Target, a MarR family transcriptional regulator from an unclassified Streptomyces: MNRITPRQWAILEALRDHLAECGVGLTVRELGERVGLASSSSASHRLHRLEAARLLTRSGREWTTVTLTGAAVKLLAHRPLVGSRRVV

Starting nanobody, numbered sequentially rather than by an antibody scheme: QVQLVESGGGLVQAGGSLRLSCVVSGSTFRYDSFGWYRQAPGKQRELVAAIYGEDLISYVDSVKGRFTISKDNAKKTVYLQMNSLKPEDTADYFCNLDLGGLTGSEVWGQGTQVTVSS

Structure prediction before any mutation:
């Protein structure tokens, strides 16, 4: 069993915020830049892992078609303040 | 069709341990997401621990280091091992299956009472 890492939290928060503001997901490059990942392959790997965990879903092949699942919304609503909405 | 049955609750003294079980029928189980929630009298139901898909987990801060969520795919059972119990952990504990998707459809068990005496 693997705990949700700080990077995975940062990805979920970045997607939540961008979806709320813009109505679309981030590209893999944009996500990597926002959460401090050095390569698009690292960002893509983490996105696929969150999708396999049923925290993300896509309507198309591109990650800009992503949205958070109900599980992810509930997860983000219950997380500690240290990592997210209040930490910039 | 999907049913969740909790067991393992009871009365325990502070510092003690309990293991809750949630037996699941009617689902494929392995890749489903499960949570343990609790509700104390006069309070809202709160998430305690969750498994997302096969092996990704989260805990609320108040139970981190004391509680362990796990699942056994062969038995289609979700566990909550509760160690170092405190009176503040007294609540009804509920197992939850998140059916996934955008709707957030959920199935709940009937709950099992945990009472921690000082």
């Amino acid at each position: 069993m693997n705990r949700i890492t700080p990077r995975q939290w940062a990805i979920l928060e970045a997607l939540r915020d961008h979806l709320a503001e813009c109505g679309v997901g981030l590209t893999v490059r944009e996500l990597g830049e926002r959460v401090g990942l050095a390569s698009s392959s690292s960002a893509s790997h983490r996105l696929h892992r969150l999708e396999a965990a049923r925290l993300l879903t896509r309507s198309g092949r591109e990650w800009t078609t992503v949205t958070l699942t109900g599980a992810a919304v509930k997860l983000l609503a219950h997380r500690p303040l240290v990592g997210s909405r209040r930490v910039v | 069709q999907v049913q969740l049955v909790e067991s393992g609750g009871g009365l325990v003294q502070a510092g003690g341990s309990l293991r809750l079980s949630c037996v699941v029928s009617g689902s494929t189980f392995r890749y489903d997401s499960f949570g343990w929630y609790r509700q104390a009298p006069g309070k809202q139901r709160e998430l305690v621990a969750a498994i997302y898909g096969e092996d990704l987990i989260s805990y609320v801060d108040s139970v981190k280091g004391r509680f362990t969520i796990s699942k056994d795919n062969a038995k289609k059972t979700v566990y909550l091992q509760m160690n170092s119990l405190k009176p503040e952990d007294t609540a009804d504990y509920f197992c939850n299956l998140d059916l996934g998707g955008l709707t957030g459809s959920e199935v709940w068990g009937q709950g099992t009472q945990v009472t921690v005496s000082s």

The site combines the target's N-terminal residues M1 to I4, a patch around A53, R54 and L55, and a helix running from G70 to H78. The nanobody's CDR2 lies along the N-terminus, while CDR3 meets the helix. All structures and binding effects here are computed, and none is an experimental measurement. Each round mutates the incumbent, the best design so far, and is compared with it.

## Round 1: CDR1

Binder T28 has no lasting contact with the target. What does T28S do?

Prediction: The mutation is about neutral and is not kept. Serine makes no steady contact either, so the missing methyl group probably matters little.

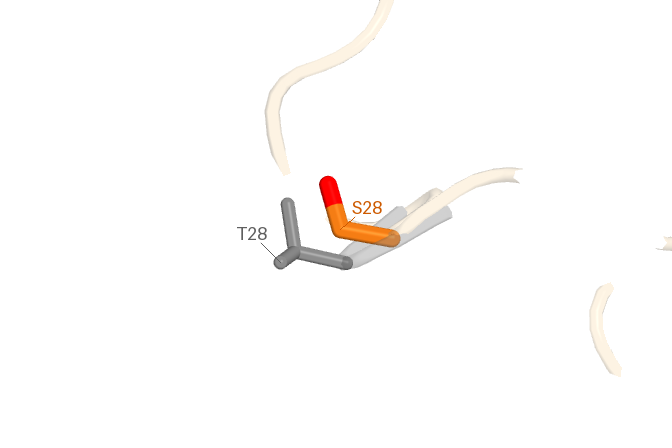
T28S, with no target residue near enough to draw; close-ups show old side chains in gray, new ones in orange and target residues in blue. These views use one predicted model apiece and draw its polar contacts as dashes; a bond that most other predictions lack is treated as absent in the text.

## Round 2: CDR1 and CDR2

Binder Y31 grazes target R54, and binder L56 rests against target I4 and A53. How do Y31F and L56I fare together?

Prediction: The pair is strongly deleterious. No reliable pose emerges, so contacts cannot show which mutation is responsible.

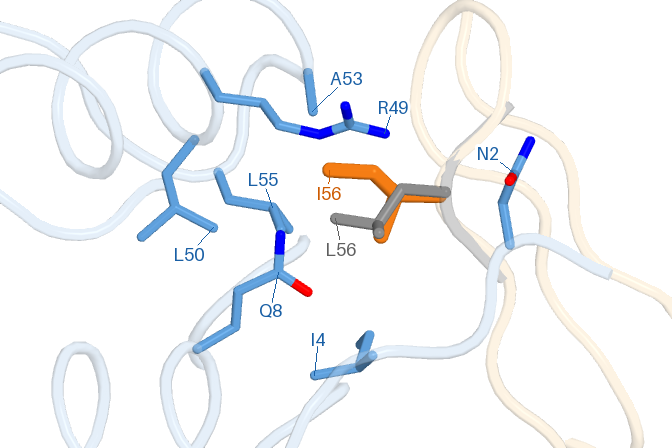
L56I near target I4, A53 and L55.

## Round 3: CDR2

Binder Y52 sits among target I4, L55, A71 and L75. Binder I57 lies against target M1 and R3 and forms backbone hydrogen bonds with N2 and I4. What follows from Y52F with I57T?

Prediction: Predicted affinity increases, and this becomes the incumbent. F52 keeps all its neighbours, while T57 keeps the backbone bonds but loses the packing. Binder Y31 and L99 settle against target R54 and K74 respectively, and binder D55 loses its salt bridge to target R49. Removing a hydroxyl from nonpolar surroundings plausibly helps, though this round cannot separate the mutations.

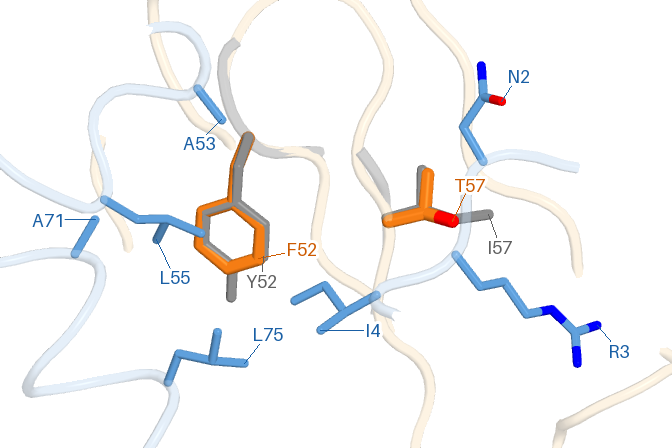
Y52F and I57T with target N2, R3, I4, L55, A71 and L75.

## Round 4: CDR2 and CDR3

Binder L56 contacts target I4 and A53, while binder D98 only brushes target A71. What happens with L56I and D98W?

Prediction: The variant scores far below the incumbent and has no dependable pose. Tryptophan adds bulk and removes a charge, but L56I is shared with the earlier poor pair, so either could be at fault.

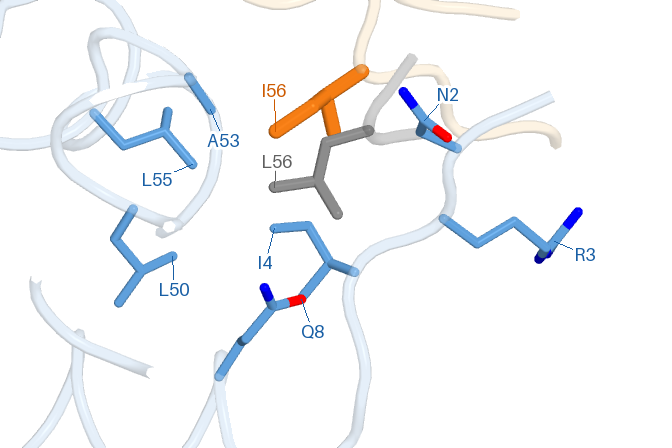
L56I beside target I4, L50, A53 and L55.

## Round 5: CDR3

Binder G101 holds no steady contact in the incumbent. What is the effect of G101S?

Prediction: The modelled interaction gets stronger, and S101 is carried forward. Serine now rests on target G70. Because glycine leaves the helix surface exposed there, a small side chain can probably fill the gap without crowding.

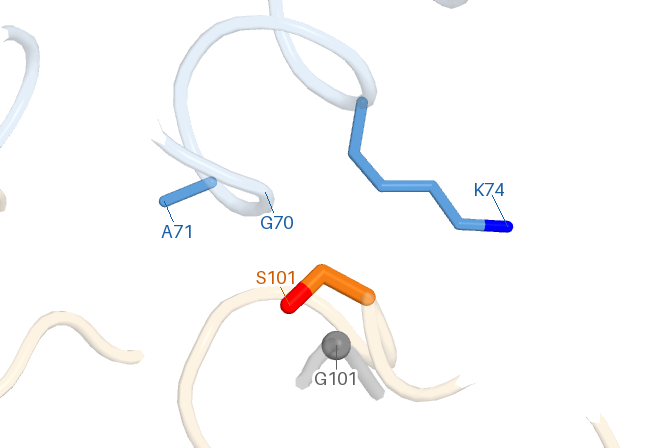
G101S beside target G70, A71 and K74.

## Round 6: CDR2

Binder D55 hydrogen-bonds to target N2, both backbone to backbone and through a further bond. How does D55L compare?

Prediction: Predicted affinity decreases sharply, and the binder cannot be placed with confidence. Leucine's side chain cannot hydrogen-bond, which may loosen the hold on the target's N-terminus.

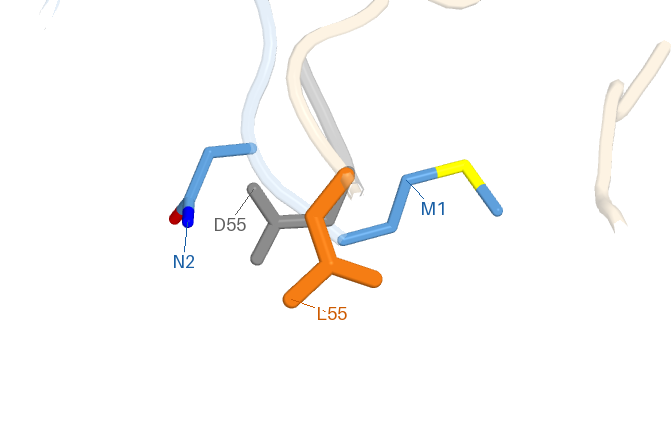
D55L next to target M1 and N2.

## Round 7: CDR2 and CDR3

Binder S58 lightly touches target I4, W9 and L75, and binder L102 has no stable partner. What do S58A and L102S bring?

Prediction: The pair is beneficial, and both mutations join the incumbent. A58 keeps the same light contacts, S102 has none that last, and binder S101 gains a hydrogen bond to the backbone of target A71. Alanine may suit its nonpolar neighbours, or serine may let CDR3 settle; neither mutation is tested alone.

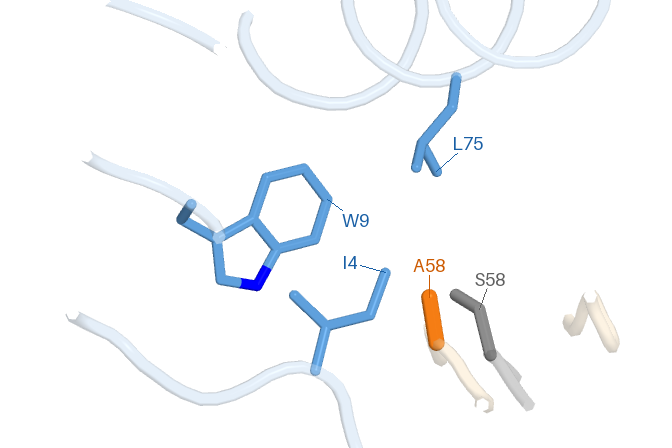
S58A near target I4, W9 and L75.

## Round 8: CDR1

Binder F34 makes no sustained contact with the target. Does F34M matter?

Prediction: The variant scores below the incumbent. M34 also stays off the target. Binder A58 gains packing on target W9, but the salt bridge from binder D32 to target R54 disappears, as does the backbone bond from binder G53 to target A53. F34 may support these loops from within the nanobody.

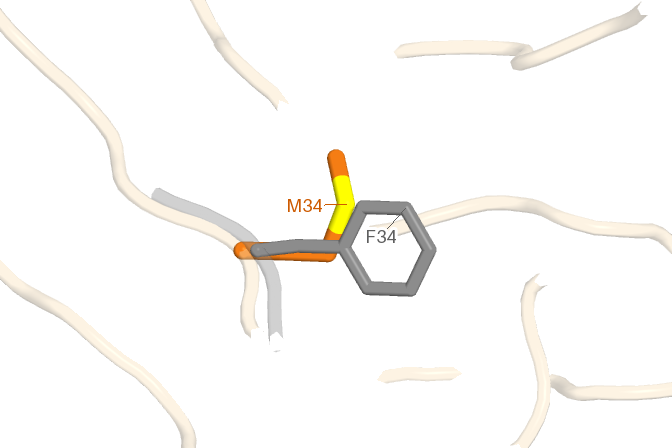
F34M, with no target residue close enough to show.

## Round 9: CDR1 and CDR2

Binder Y31 now leans on target R54, and binder L56 still meets target I4 and A53. How do Y31F and L56I fare in this background?

Prediction: The modelled interaction gets much weaker. Both new residues keep their predecessors' partners, but binder F52 loses target I4. Isoleucine branches closer to the backbone than leucine and may disturb that packing.

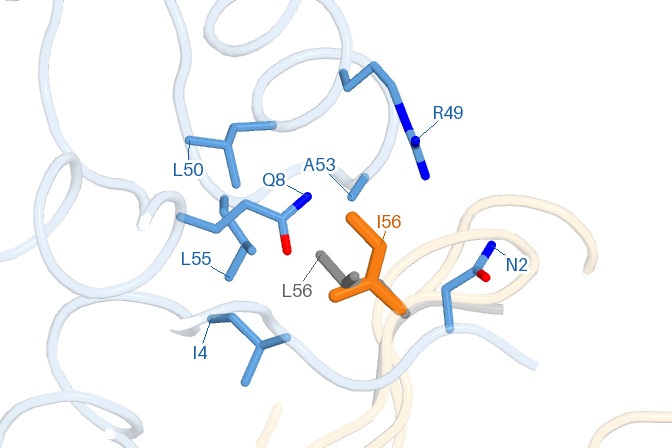
L56I among target N2, I4, A53 and L55.

## Round 10: CDR2 and CDR3

Binder L56 lies on target I4 and A53, and binder G100 skims target K74. What comes of L56I with G100S?

Prediction: The combination is highly deleterious. I56 adds contact with target L55, while S100 finds no steady partner. Binder F52 loses target I4 and A71, and the binder's D32 salt bridge breaks. Gains elsewhere in CDR2 apparently do not compensate.

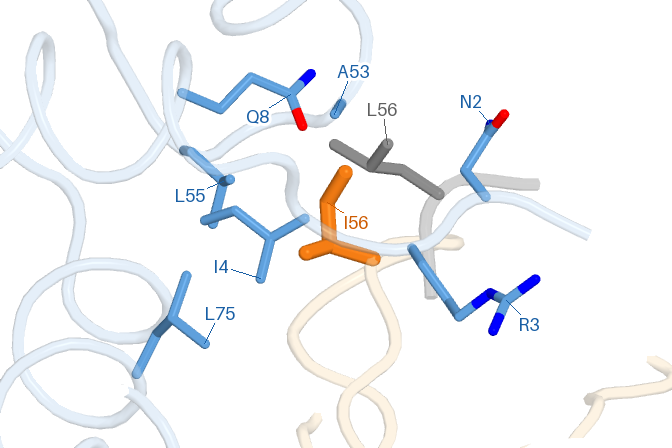
L56I with target I4, A53, L55 and L75.

## Round 11: CDR1

Binder Y31 contacts target R54, while binder S33 just reaches target A53 and A71. What about Y31F with S33A?

Prediction: Predicted affinity is essentially unchanged, and the incumbent stays. F31 still rests on R54, suggesting that the ring matters more than the hydroxyl. A33 brushes only A71, and binder G53 loses its backbone bond at little apparent cost.

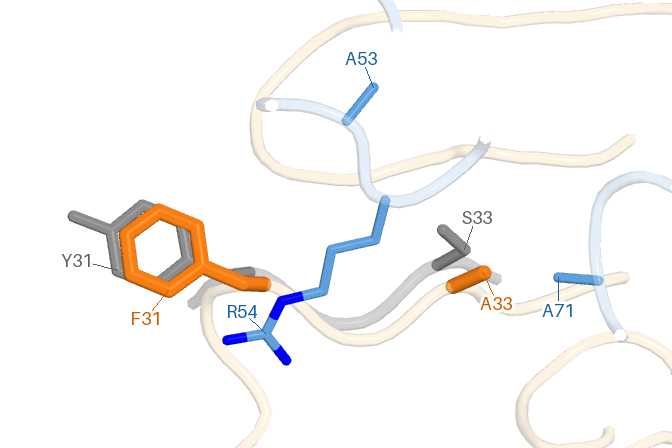
Y31F and S33A near target A53, R54 and A71.

## Round 12: CDR2

Binder F52 nestles among target I4, L55, A71 and L75. What does F52W do there?

Prediction: It scores far below the incumbent, with no convincing pose. Tryptophan's double ring is probably too large for this pocket.

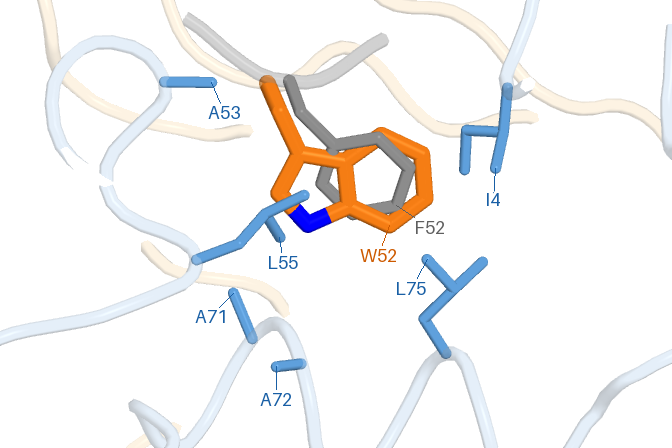
F52W among target I4, L55, A71 and L75.

## Round 13: CDR1 and CDR2

Binder S33 grazes target A53 and A71, and binder L56 sits against target I4 and A53. How does S33A combine with L56I?

Prediction: Predicted affinity falls steeply, and the pose is uncertain. S33A was tolerated alongside Y31F, making L56I the likelier cause.

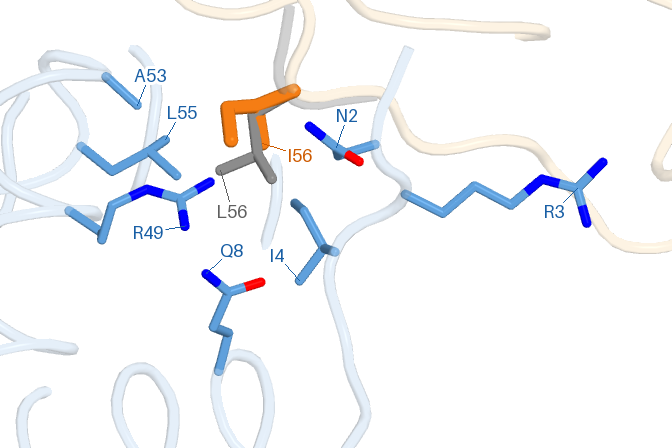
L56I near target I4, A53 and L55, with the variant overlaid on the earlier design's pose.

## Round 14: CDR1 and CDR3

Binder D32 forms a salt bridge with target R54. Binder S101 contacts target G70 and K74 and hydrogen-bonds to A71. What follows from D32K and S101L?

Prediction: The modelled interaction weakens greatly. K32 has no steady contact, and L101 keeps the packing but loses the hydrogen bond. Lysine may also be repelled by R54, although the two effects cannot be separated.

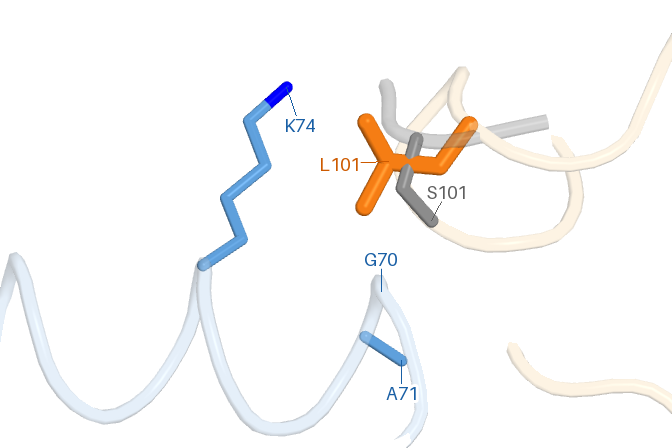
S101L against target G70, A71 and K74.

## Round 15: CDR2

Binder L56 touches target I4 and A53. What does L56I do alone?

Prediction: It is strongly deleterious by itself. I56 keeps both partners and binder Y59 gains a backbone bond to target L81, but binder F52 loses target I4 and binder L99 loses target L75. The F52 loss recurs in every confidently placed I56 variant, suggesting that leucine's shape lets the neighbouring ring seat properly.

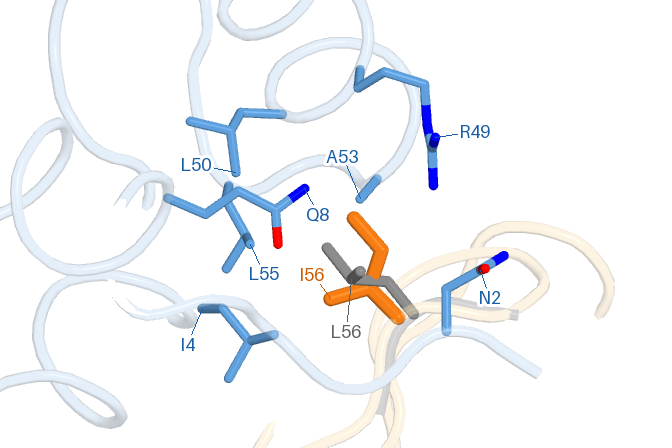
L56I close to target I4, L50, A53 and L55.

## Round 16: CDR2 and CDR3

Binder F52 occupies the pocket of target I4, L55, A71 and L75, while binder S101 meets target G70, A71 and K74. How do F52Y and S101F fare?

Prediction: The pair scores well below the incumbent, a large drop. Y52 retains the pocket contacts, but F101 leaves the helix and only grazes target T57, perhaps because it is too bulky. Binder D55 and D98 regain their starting salt bridges, evidently without making up the loss.

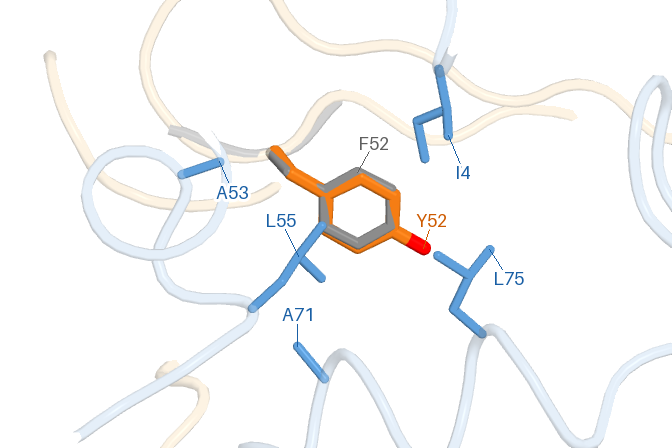
F52Y with target I4, A53, L55, A71 and L75.

## Round 17: CDR2

Binder F52 contacts target I4, L55, A71 and L75. What is the effect of F52Y alone?

Prediction: Predicted affinity decreases greatly. Tyrosine keeps the same neighbours and binder D98 regains its salt bridge to target K74, but binder Y31, G53 and L99 lose their respective contacts with target R54, A53 and K74. The hydroxyl probably fits poorly and shifts the binder, which suggests that Y52F contributed to the gain in round 3.

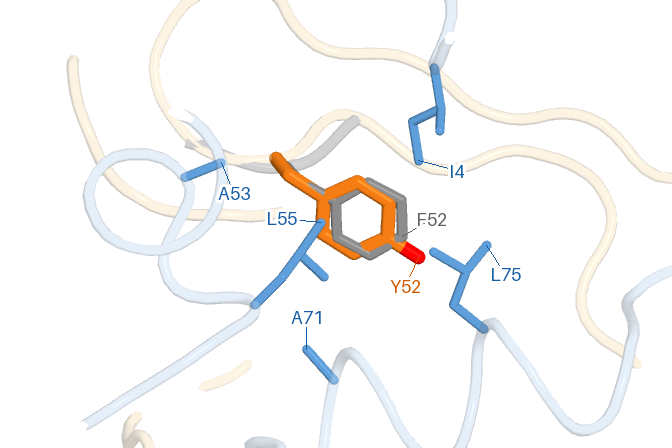
F52Y in the pocket of target I4, L55, A71 and L75.

## What the target wants

The best design comes from round 7 and carries Y52F, I57T, S58A, G101S and L102S. It scores far above the start, with moderate confidence in its predicted interface.

Final sequence: QVQLVESGGGLVQAGGSLRLSCVVSGSTFRYDSFGWYRQAPGKQRELVAAIFGEDLTAYVDSVKGRFTISKDNAKKTVYLQMNSLKPEDTADYFCNLDLGSSTGSEVWGQGTQVTVSS

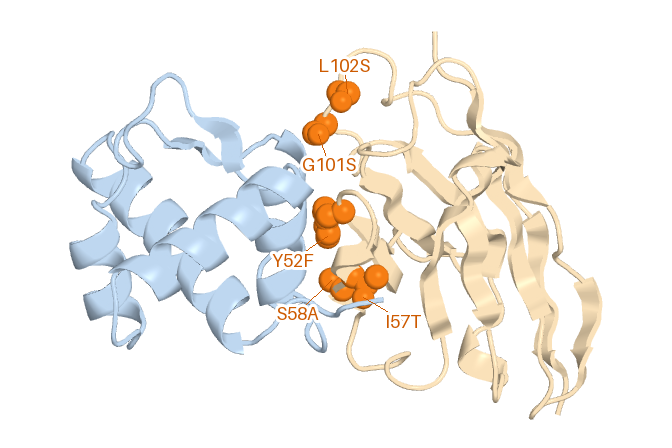
The final complex, with the target pale blue, the binder pale orange and side chains changed from the start as orange spheres.

The predictions favor a closely fitted nonpolar centre: phenylalanine at binder 52 against target I4, L55, A71 and L75, and leucine at binder 56 against target I4 and A53. Around it, they favor binder D55 and the backbone of residue 57 hydrogen-bonding to the target's N-terminus, and a small polar serine at binder 101 against the helix. The best design also meets target R54 with an aromatic ring at binder 31 and an acid at 32, though neither is tested alone.

They disfavor tyrosine or tryptophan at binder 52, isoleucine at 56, leucine at 55 and methionine in place of F34. Bulky residues at 101 and lysine at 32 are also suspect, but appear only in paired mutations.